The target is a bacterial 4-hydroxy-4-methyl-2-oxoglutarate aldolase. The site is a patch of its surface made mostly of loops and the ends of neighbouring helices, and the binder is a helical miniprotein of 93 residues.

Target sequence: MQWATSDLCDAHDDVQVAEPRLRHVGGVTQFCGPVVTLKLFEDNSLVRSTLEEPGAGRVLVVDGGGSLRCALVGDQIAALAVRNAWAGIVVYGCVRDSAELGQLPIGIMALATHPRRSVKRGEGQRDLPVTFLGVTIRPGSYVYADADGLIVAETEL

Starting binder: SEAQREHKILLVLYGAVNETLPKYGITLTDSQYDAMTDFMFKALKEMVEKGEESGKSPDEYFDEMKEKIREYIDNEEAVNKIIDSLIERLKKQ

The predicted pose of the binder on its target:
Amino acid sequence: MQWATSDLCDAHDDVQVAEPRLRHVGGVTQFCGPVVTLKLFEDNSLVRSTLEEPGAGRVLVVDGGGSLRCALVGDQIAALAVRNAWAGIVVYGCVRDSAELGQLPIGIMALATHPRRSVKRGEGQRDLPVTFLGVTIRPGSYVYADADGLIVAETEL
Amino acid sequence: SEAQREHKILLVLYGAVNETLPKYGITLTDSQYDAMTDFMFKALKEMVEKGEESGKSPDEYFDEMKEKIREYIDNEEAVNKIIDSLIERLKKQ
């Protein structure tokens, strides 16, 4: 099914539109799916463990607090997401290995790139509502992303 | 684009395989998994891109995939379920 975020906004007054601060760094720039949420800060333990699950076409949304001091996703974690059938990863924070990420057939959006890795202390929470860039994203909501941006819907559009 | 098409095909393919293998207690090495799924990916891509111009029906493509899956999986029910799941996921596309 062909869709565009602009068309979805025209058809649905109630979608939320994220502020345009996220960049596409993955190999595809159009992706959507039901959401799994993570809330964490500079610790990517839950990113890896969640992406080890069957994605079933879901999008992982990582509220990393907007930290610009380390990367939460690199090439190995992104390749894991591809193999586990995740449709995409949205990172309110940084990623690394951008050249490799751009070769993978998965959607990835992030605030920026950063070469330093995050820690793995097992911290963070899953399945909480997360709020950033003017949107609130709940577990099981849907996100739609393309070149124009990211929108959030409470149900599949 | 070609990247977008590949993305959709891989979601369907890995989704079907990853859903089915655990239900039948099947574990493949990474090299076995890659060999099986690389073949299936090429077949799906050809089927989607060429359609009837390929001279093969969808059933012929699925039969070829089943033959490849049988190289790694002895359980015929699991082989059939992988293809059934694949077909269901393609219909949702």
């Amino acid at each position: 099914m062909q869709w565009a975020t602009s068309d979805l906004c025209d058809a649905h007054d109630d979608v939320q539109v994220a502020e345009p601060r996220l960049r596409h760094v993955g190999g595809v720039t159009q992706f959507c799916g039901p959401v799994v949420t993570l809330k964490l800060f500079e610790d990517n333990s839950l990113v890896r463990s969640t992406l080890e699950e069957p994605g079933a076409g879901r999008v992982l949304v990582v509220d990393g607090g907007g930290s610009l001091r380390c990367a939460l996703v690199g090439d190995q974690i992104a390749a894991l997401a591809v193999r586990n059938a995740w449709a995409g990863i949205v990172v309110y924070g940084c990623v690394r290995d951008s050249a490799e990420l751009g070769q993978l057939p998965i959607g990835i959006m992030a605030l920026a790139t950063h070469p330093r890795r995050s820690v793995k202390r097992g911290e963070g929470q899953r399945d909480l509502p997360v709020t950033f860039l003017g949107v609130t994203i709940r577990p099981g909501s849907y996100v739609y992303a393309d070149a124009d941006g990211l929108i959030v819907a409470e149900t599949e559009l | 684009s070609e990247a977008q098409r590949e993305h959709k095909i891989l979601l369907v393919l890995y989704g079907a395989v990853n859903e089915t293998l655990p239900k039948y207690g099947i574990t493949l090495t990474d090299s076995q998994y890659d060999a099986m799924t690389d073949f299936m990916f090429k077949a799906l891509k050809e089927m989607v891109e060429k359609g009837e111009e390929s001279g093969k029906s969808p059933d012929e493509y699925f039969d070829e995939m089943k033959e490849k899956i049988r190289e790694y999986i002895d359980n015929e029910e699991a082989v059939n379920k992988i293809i059934d799941s694949l077909i269901e996921r393609l219909k949702k596309q």

The binder's first helix lies across target residues V28 to Q30, P105 and the stretch from V82 to A87. Its second helix meets target R83, with binder Y33 against the side chain and D30 forming a salt bridge. All structures and outcomes here are computed, not measured, with each effect judged by comparing scores of predicted interfaces.

Round 1 tries A3I+Q4V+Y14L+Y33Q. Binder A3 grazes target G27 and V28, Q4 hydrogen-bonds to the backbone of target T29 and Q30, and both tyrosines lie against target R83, with Y14 also reaching V82. The variant is far less likely to bind, by the model, and has no reliable pose. Losing an amide and two aromatic rings could explain this, but the blame cannot be divided.

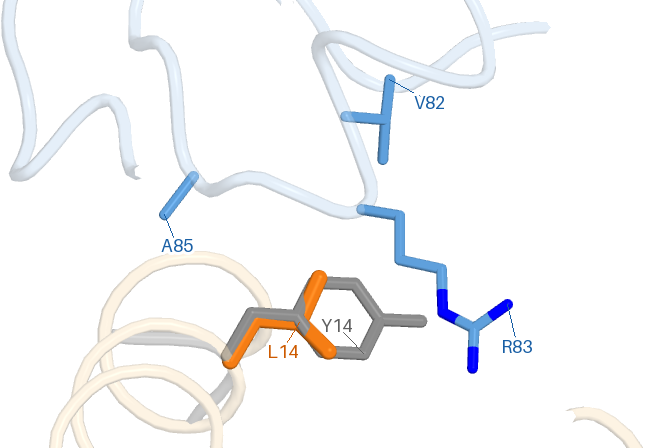
Y14L overlaid on the earlier pose, with the old side chain gray, the new one orange and target V82, R83 and A85 blue. These views use one predicted model apiece and draw its polar contacts as dashes; some don't hold up in repeat predictions, and the text doesn't count them.

Round 2, again from the start, makes L11M+Y33H. Binder L11 sits against target A85, W86 and A87, and Y33 against target R83. The pair is predicted to impair binding severely, and the model cannot place the binder with confidence. A flexible methionine or a smaller, more polar ring may fit these surfaces less well.

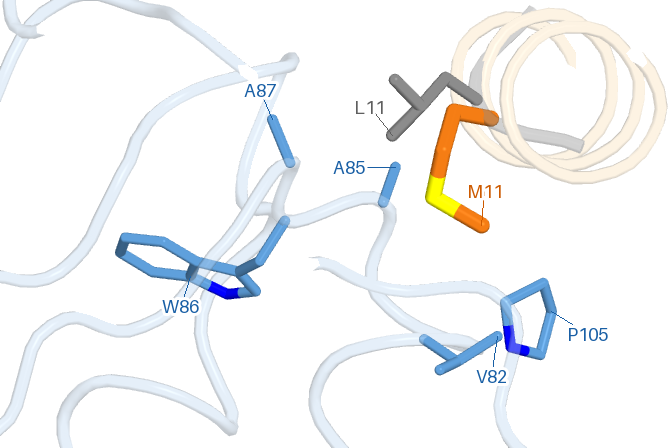
L11M on the earlier pose, near target A85, W86 and A87.

In round 3 the changes are H7L+Y14D. Binder H7 touches target V28 and P105 and hydrogen-bonds to the A87 backbone, while Y14 covers target V82 and R83. The result is far inferior by the score, with no trustworthy complex. Leucine cannot make that hydrogen bond and aspartate lacks a ring's packing surface, so either could be responsible.

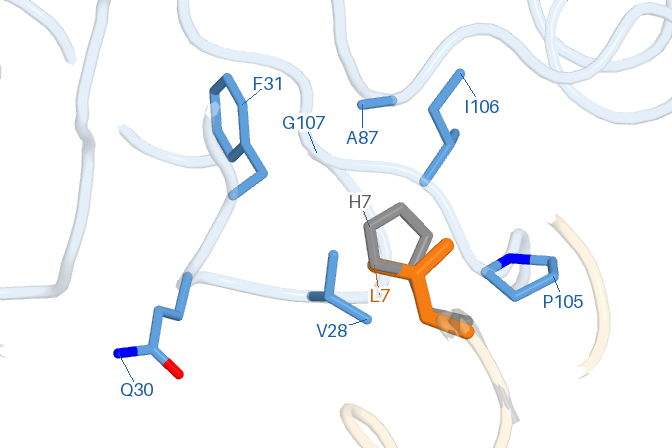
H7L on the earlier pose, among target V28, A87 and P105.

Round 4 tests L11M+G15M, where binder L11 rests on the target's A85 to A87 loop and G15 just brushes A85. Binding is predicted to be much impaired, and the pose is uncertain. The helix may pass too close to this loop to admit a long side chain at position 15, although L11M could be costly by itself.

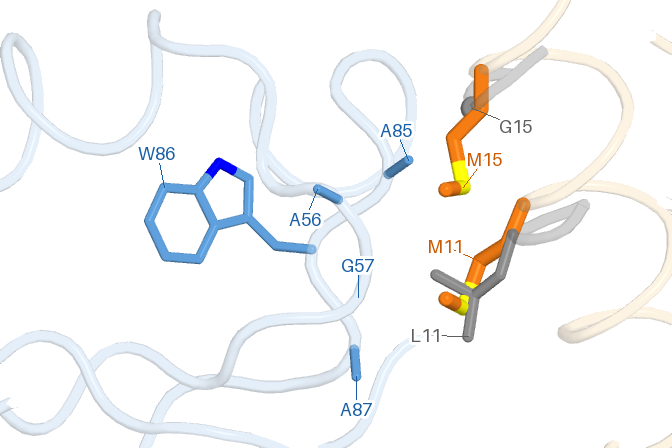
L11M+G15M beside target A56, G57 and A85 to A87.

Round 5 brings L11F+N18H, changing the same loop-facing leucine and an asparagine that hydrogen-bonds to the backbone of target R83. By the model this design is much less likely to bind, and no dependable pose emerges. Phenylalanine may be too bulky for the loop, or histidine may miss the backbone bond.

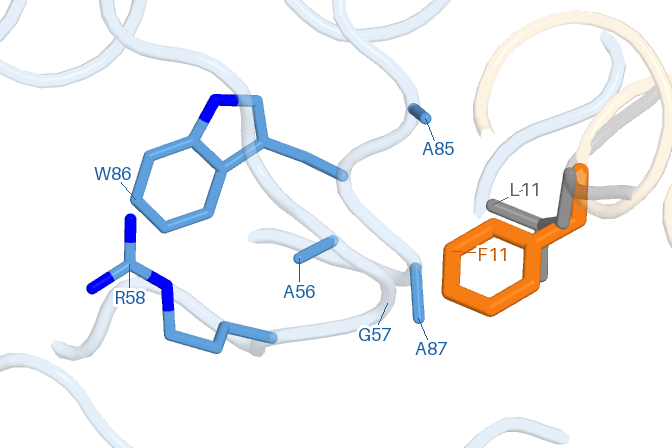
L11F on the earlier pose, facing target G57, A85 and A87.

Round 6 makes T20V+Y33F. Binder T20 has no steady partner on the target, and Y33 leans on target R83. This is predicted to improve binding, and it becomes the best design so far. F33 still lies against the arginine, which suggests that the ring suffices without its hydroxyl. V20 stays off the target, so the contacts do not reveal which change brings the gain.

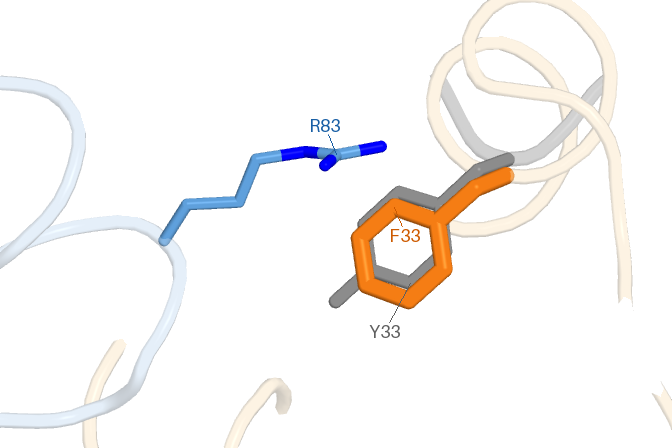
Y33F next to target R83.

Building on that, round 7 tries Q4I+L10Y. Binder Q4 bonds to the backbone of target T29 and Q30, and L10 contacts target P105. The variant is far inferior by the score and cannot be placed reliably. Isoleucine, like valine earlier, has no side-chain hydrogen bond to offer, and tyrosine may crowd the proline.

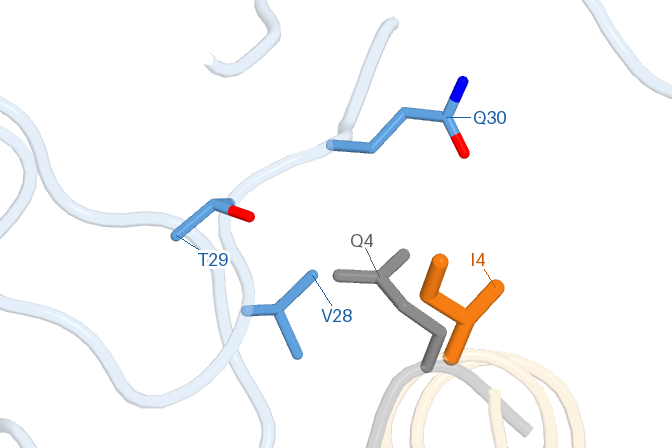
Q4I beside target V28, T29 and Q30.

Round 8 combines A3I+L10R+F33I+D34K. Binder A3 skims target G27 and V28, L10 meets target P105, and F33 lies on target R83, which in this design forms a salt bridge with binder D34. The set is predicted to impair binding greatly, leaving no credible pose. Likely liabilities include a lysine facing the arginine, the lost ring and a charge on the nonpolar proline.

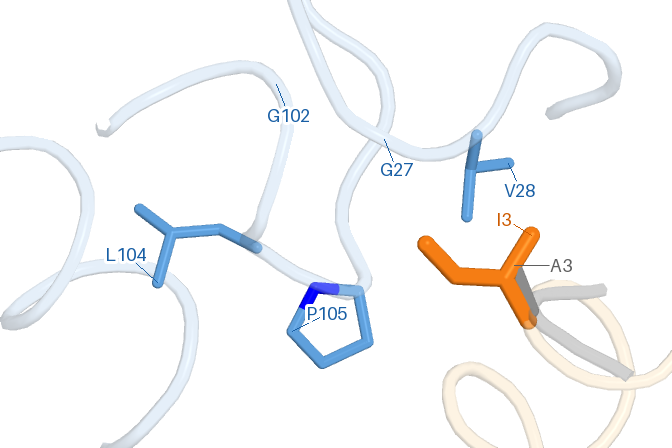
A3I near target G27, V28 and P105.

Round 9 makes G15A+D34N, at the glycine that brushes target A85 and the aspartate paired with target R83. The design is less likely to bind, by the model. A15 makes only glancing contact with target A56 and A85, and N34 has no lasting contact. The lost salt bridge is the likelier cause, though the added methyl is not tested separately.

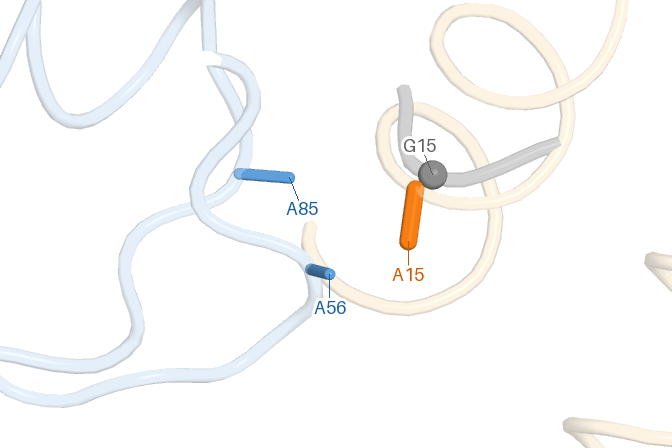
G15A with target A56 and A85.

Round 10 introduces A3L+E6K+P22E+E53A. Of these binder residues only A3 reaches the target, lightly, at G27 and V28. The variant is superior by the score, and all four changes are carried forward. L3 now nestles against target G27, Q103 and P105, K6 also lies on P105, and E22 grazes target P54, while A53 stays clear. Binder Q4 gives up its packing with target V28 and its bond to T29. Broader nonpolar cover around target P105 plausibly outweighs that loss, but no single change can be credited.

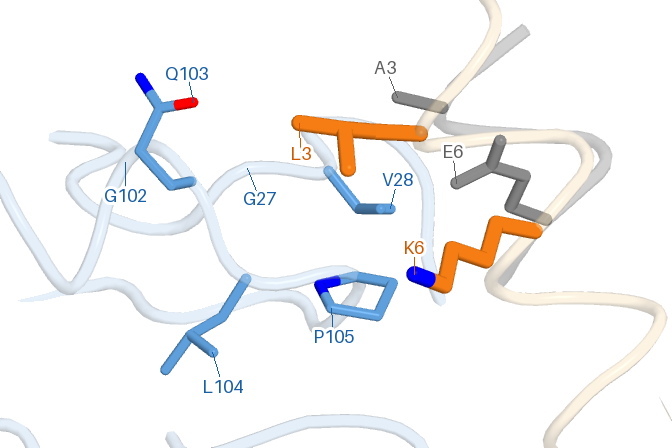
A3L+E6K around target G27, Q103 and P105.

Round 11 tests L10N+L11K. Binder L10 rests on target P105, and L11 on target A85 and A87. The model finds this variant far less likely to bind and gives it no convincing pose. Polar and charged side chains probably pay to shed water here and gain little from proline and alanines in return.

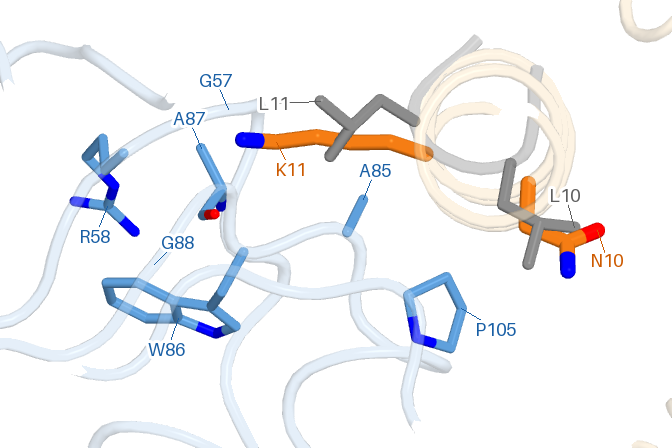
L10N+L11K on the earlier pose, by target A85, A87 and P105.

Round 12 makes K6E+E22W, where binder K6 lies on target P105 and E22 is at the edge of target P54. This is predicted to impair binding. W22 does settle onto P54, and binder Y14 and D30 gain packing with target A85 and R83 respectively, but E6 hardly reaches P105. The lysine's contact may be worth more than these additions, or the tryptophan may carry a cost that the contacts do not show.

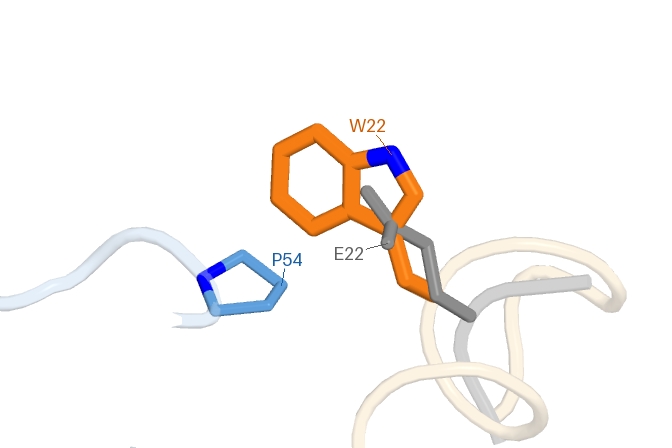
E22W beside target P54.

Round 13 tries L21Q+S31K, at two binder positions without steady target contact. The design is more likely to bind, by the model, and becomes the best design so far. Neither new side chain engages the target, although binder N18 now lies against target N84. The effect is presumably indirect, perhaps a small shift in how the helices sit.

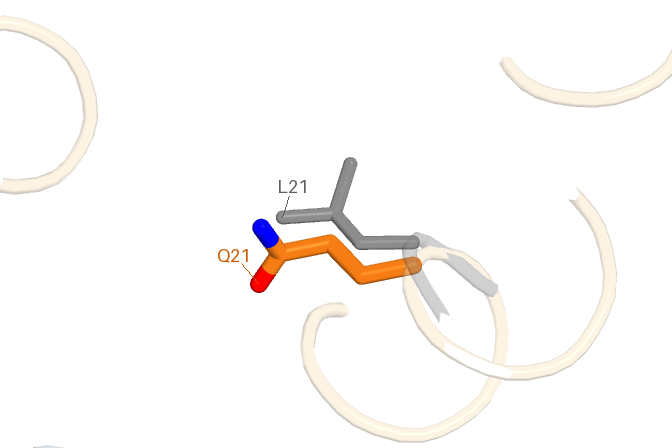
L21Q, with no target residue close enough to be drawn.

Round 14 changes H7W+N18A. Binder H7 sits between target V28 and P105 and bonds to the A87 backbone, and N18 touches target N84. The variant is far inferior by the score, and its placement is unreliable. Tryptophan may be too large to keep the histidine's bond, which leucine could not make either, and alanine may fall short of N84.

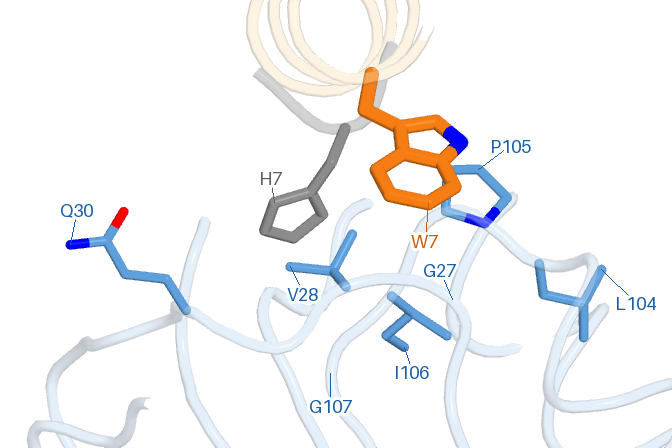
H7W among target V28, Q30 and P105.

Round 15 makes Q4P+E22N+D30E+F33M. Binder Q4 bonds to the backbone of target Q30, E22 skims target P54, and D30 and F33 both contact target R83. The changes are predicted to impair binding heavily, with no firm pose to inspect. Proline removes the glutamine's bond and may disturb the helix, and methionine gives up the ring.

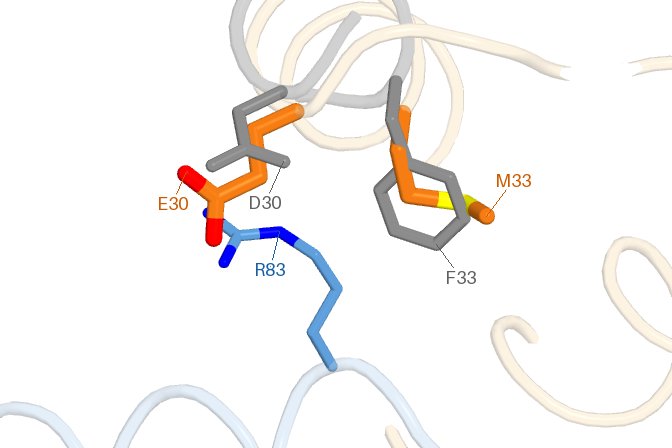
D30E+F33M on the earlier pose, beside target R83.

The best design overall comes from round 13. It carries A3L+E6K+T20V+L21Q+P22E+S31K+Y33F+E53A and is predicted to bind far better than the start, with a confidently modelled interface.

Final binder: SELQRKHKILLVLYGAVNEVQEKYGITLTDKQFDAMTDFMFKALKEMVEKGEASGKSPDEYFDEMKEKIREYIDNEEAVNKIIDSLIERLKKQ

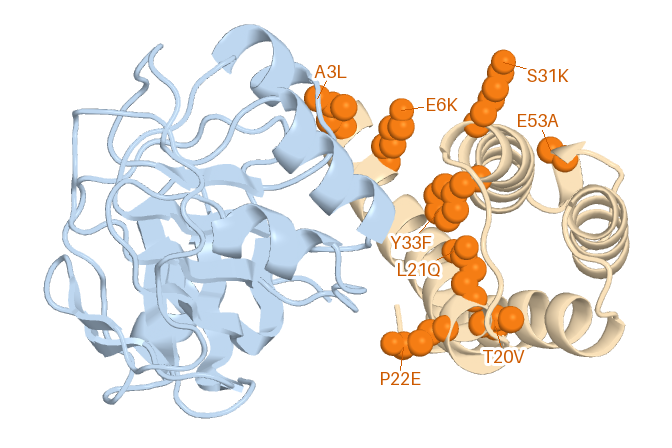
The final complex, with the target pale blue, the binder pale orange and side chains that differ from the start as orange spheres.

The predictions favor a binder that surrounds target P105 with nonpolar surface, supplied here by L3, L10 and probably the aliphatic stem of K6, and that sets L11 against target A85 and A87. They favor polar side chains able to reach the target's backbone, with binder Q4 bonding to Q30 and H7 to A87, and they retain N18 beside target N84. Around target R83 they favor aromatic rings at binder positions 14 and 33 and a carboxylate at 34, with D30 alongside.

Because every round combines changes, the cautions are inferences. The predictions argue against charged or bulkier residues at binder positions 10 and 11, methionine at 11, a large side chain at 15, the loss of hydrogen bonding at 4 or 7, and the removal of the rings or negative charge that face target R83.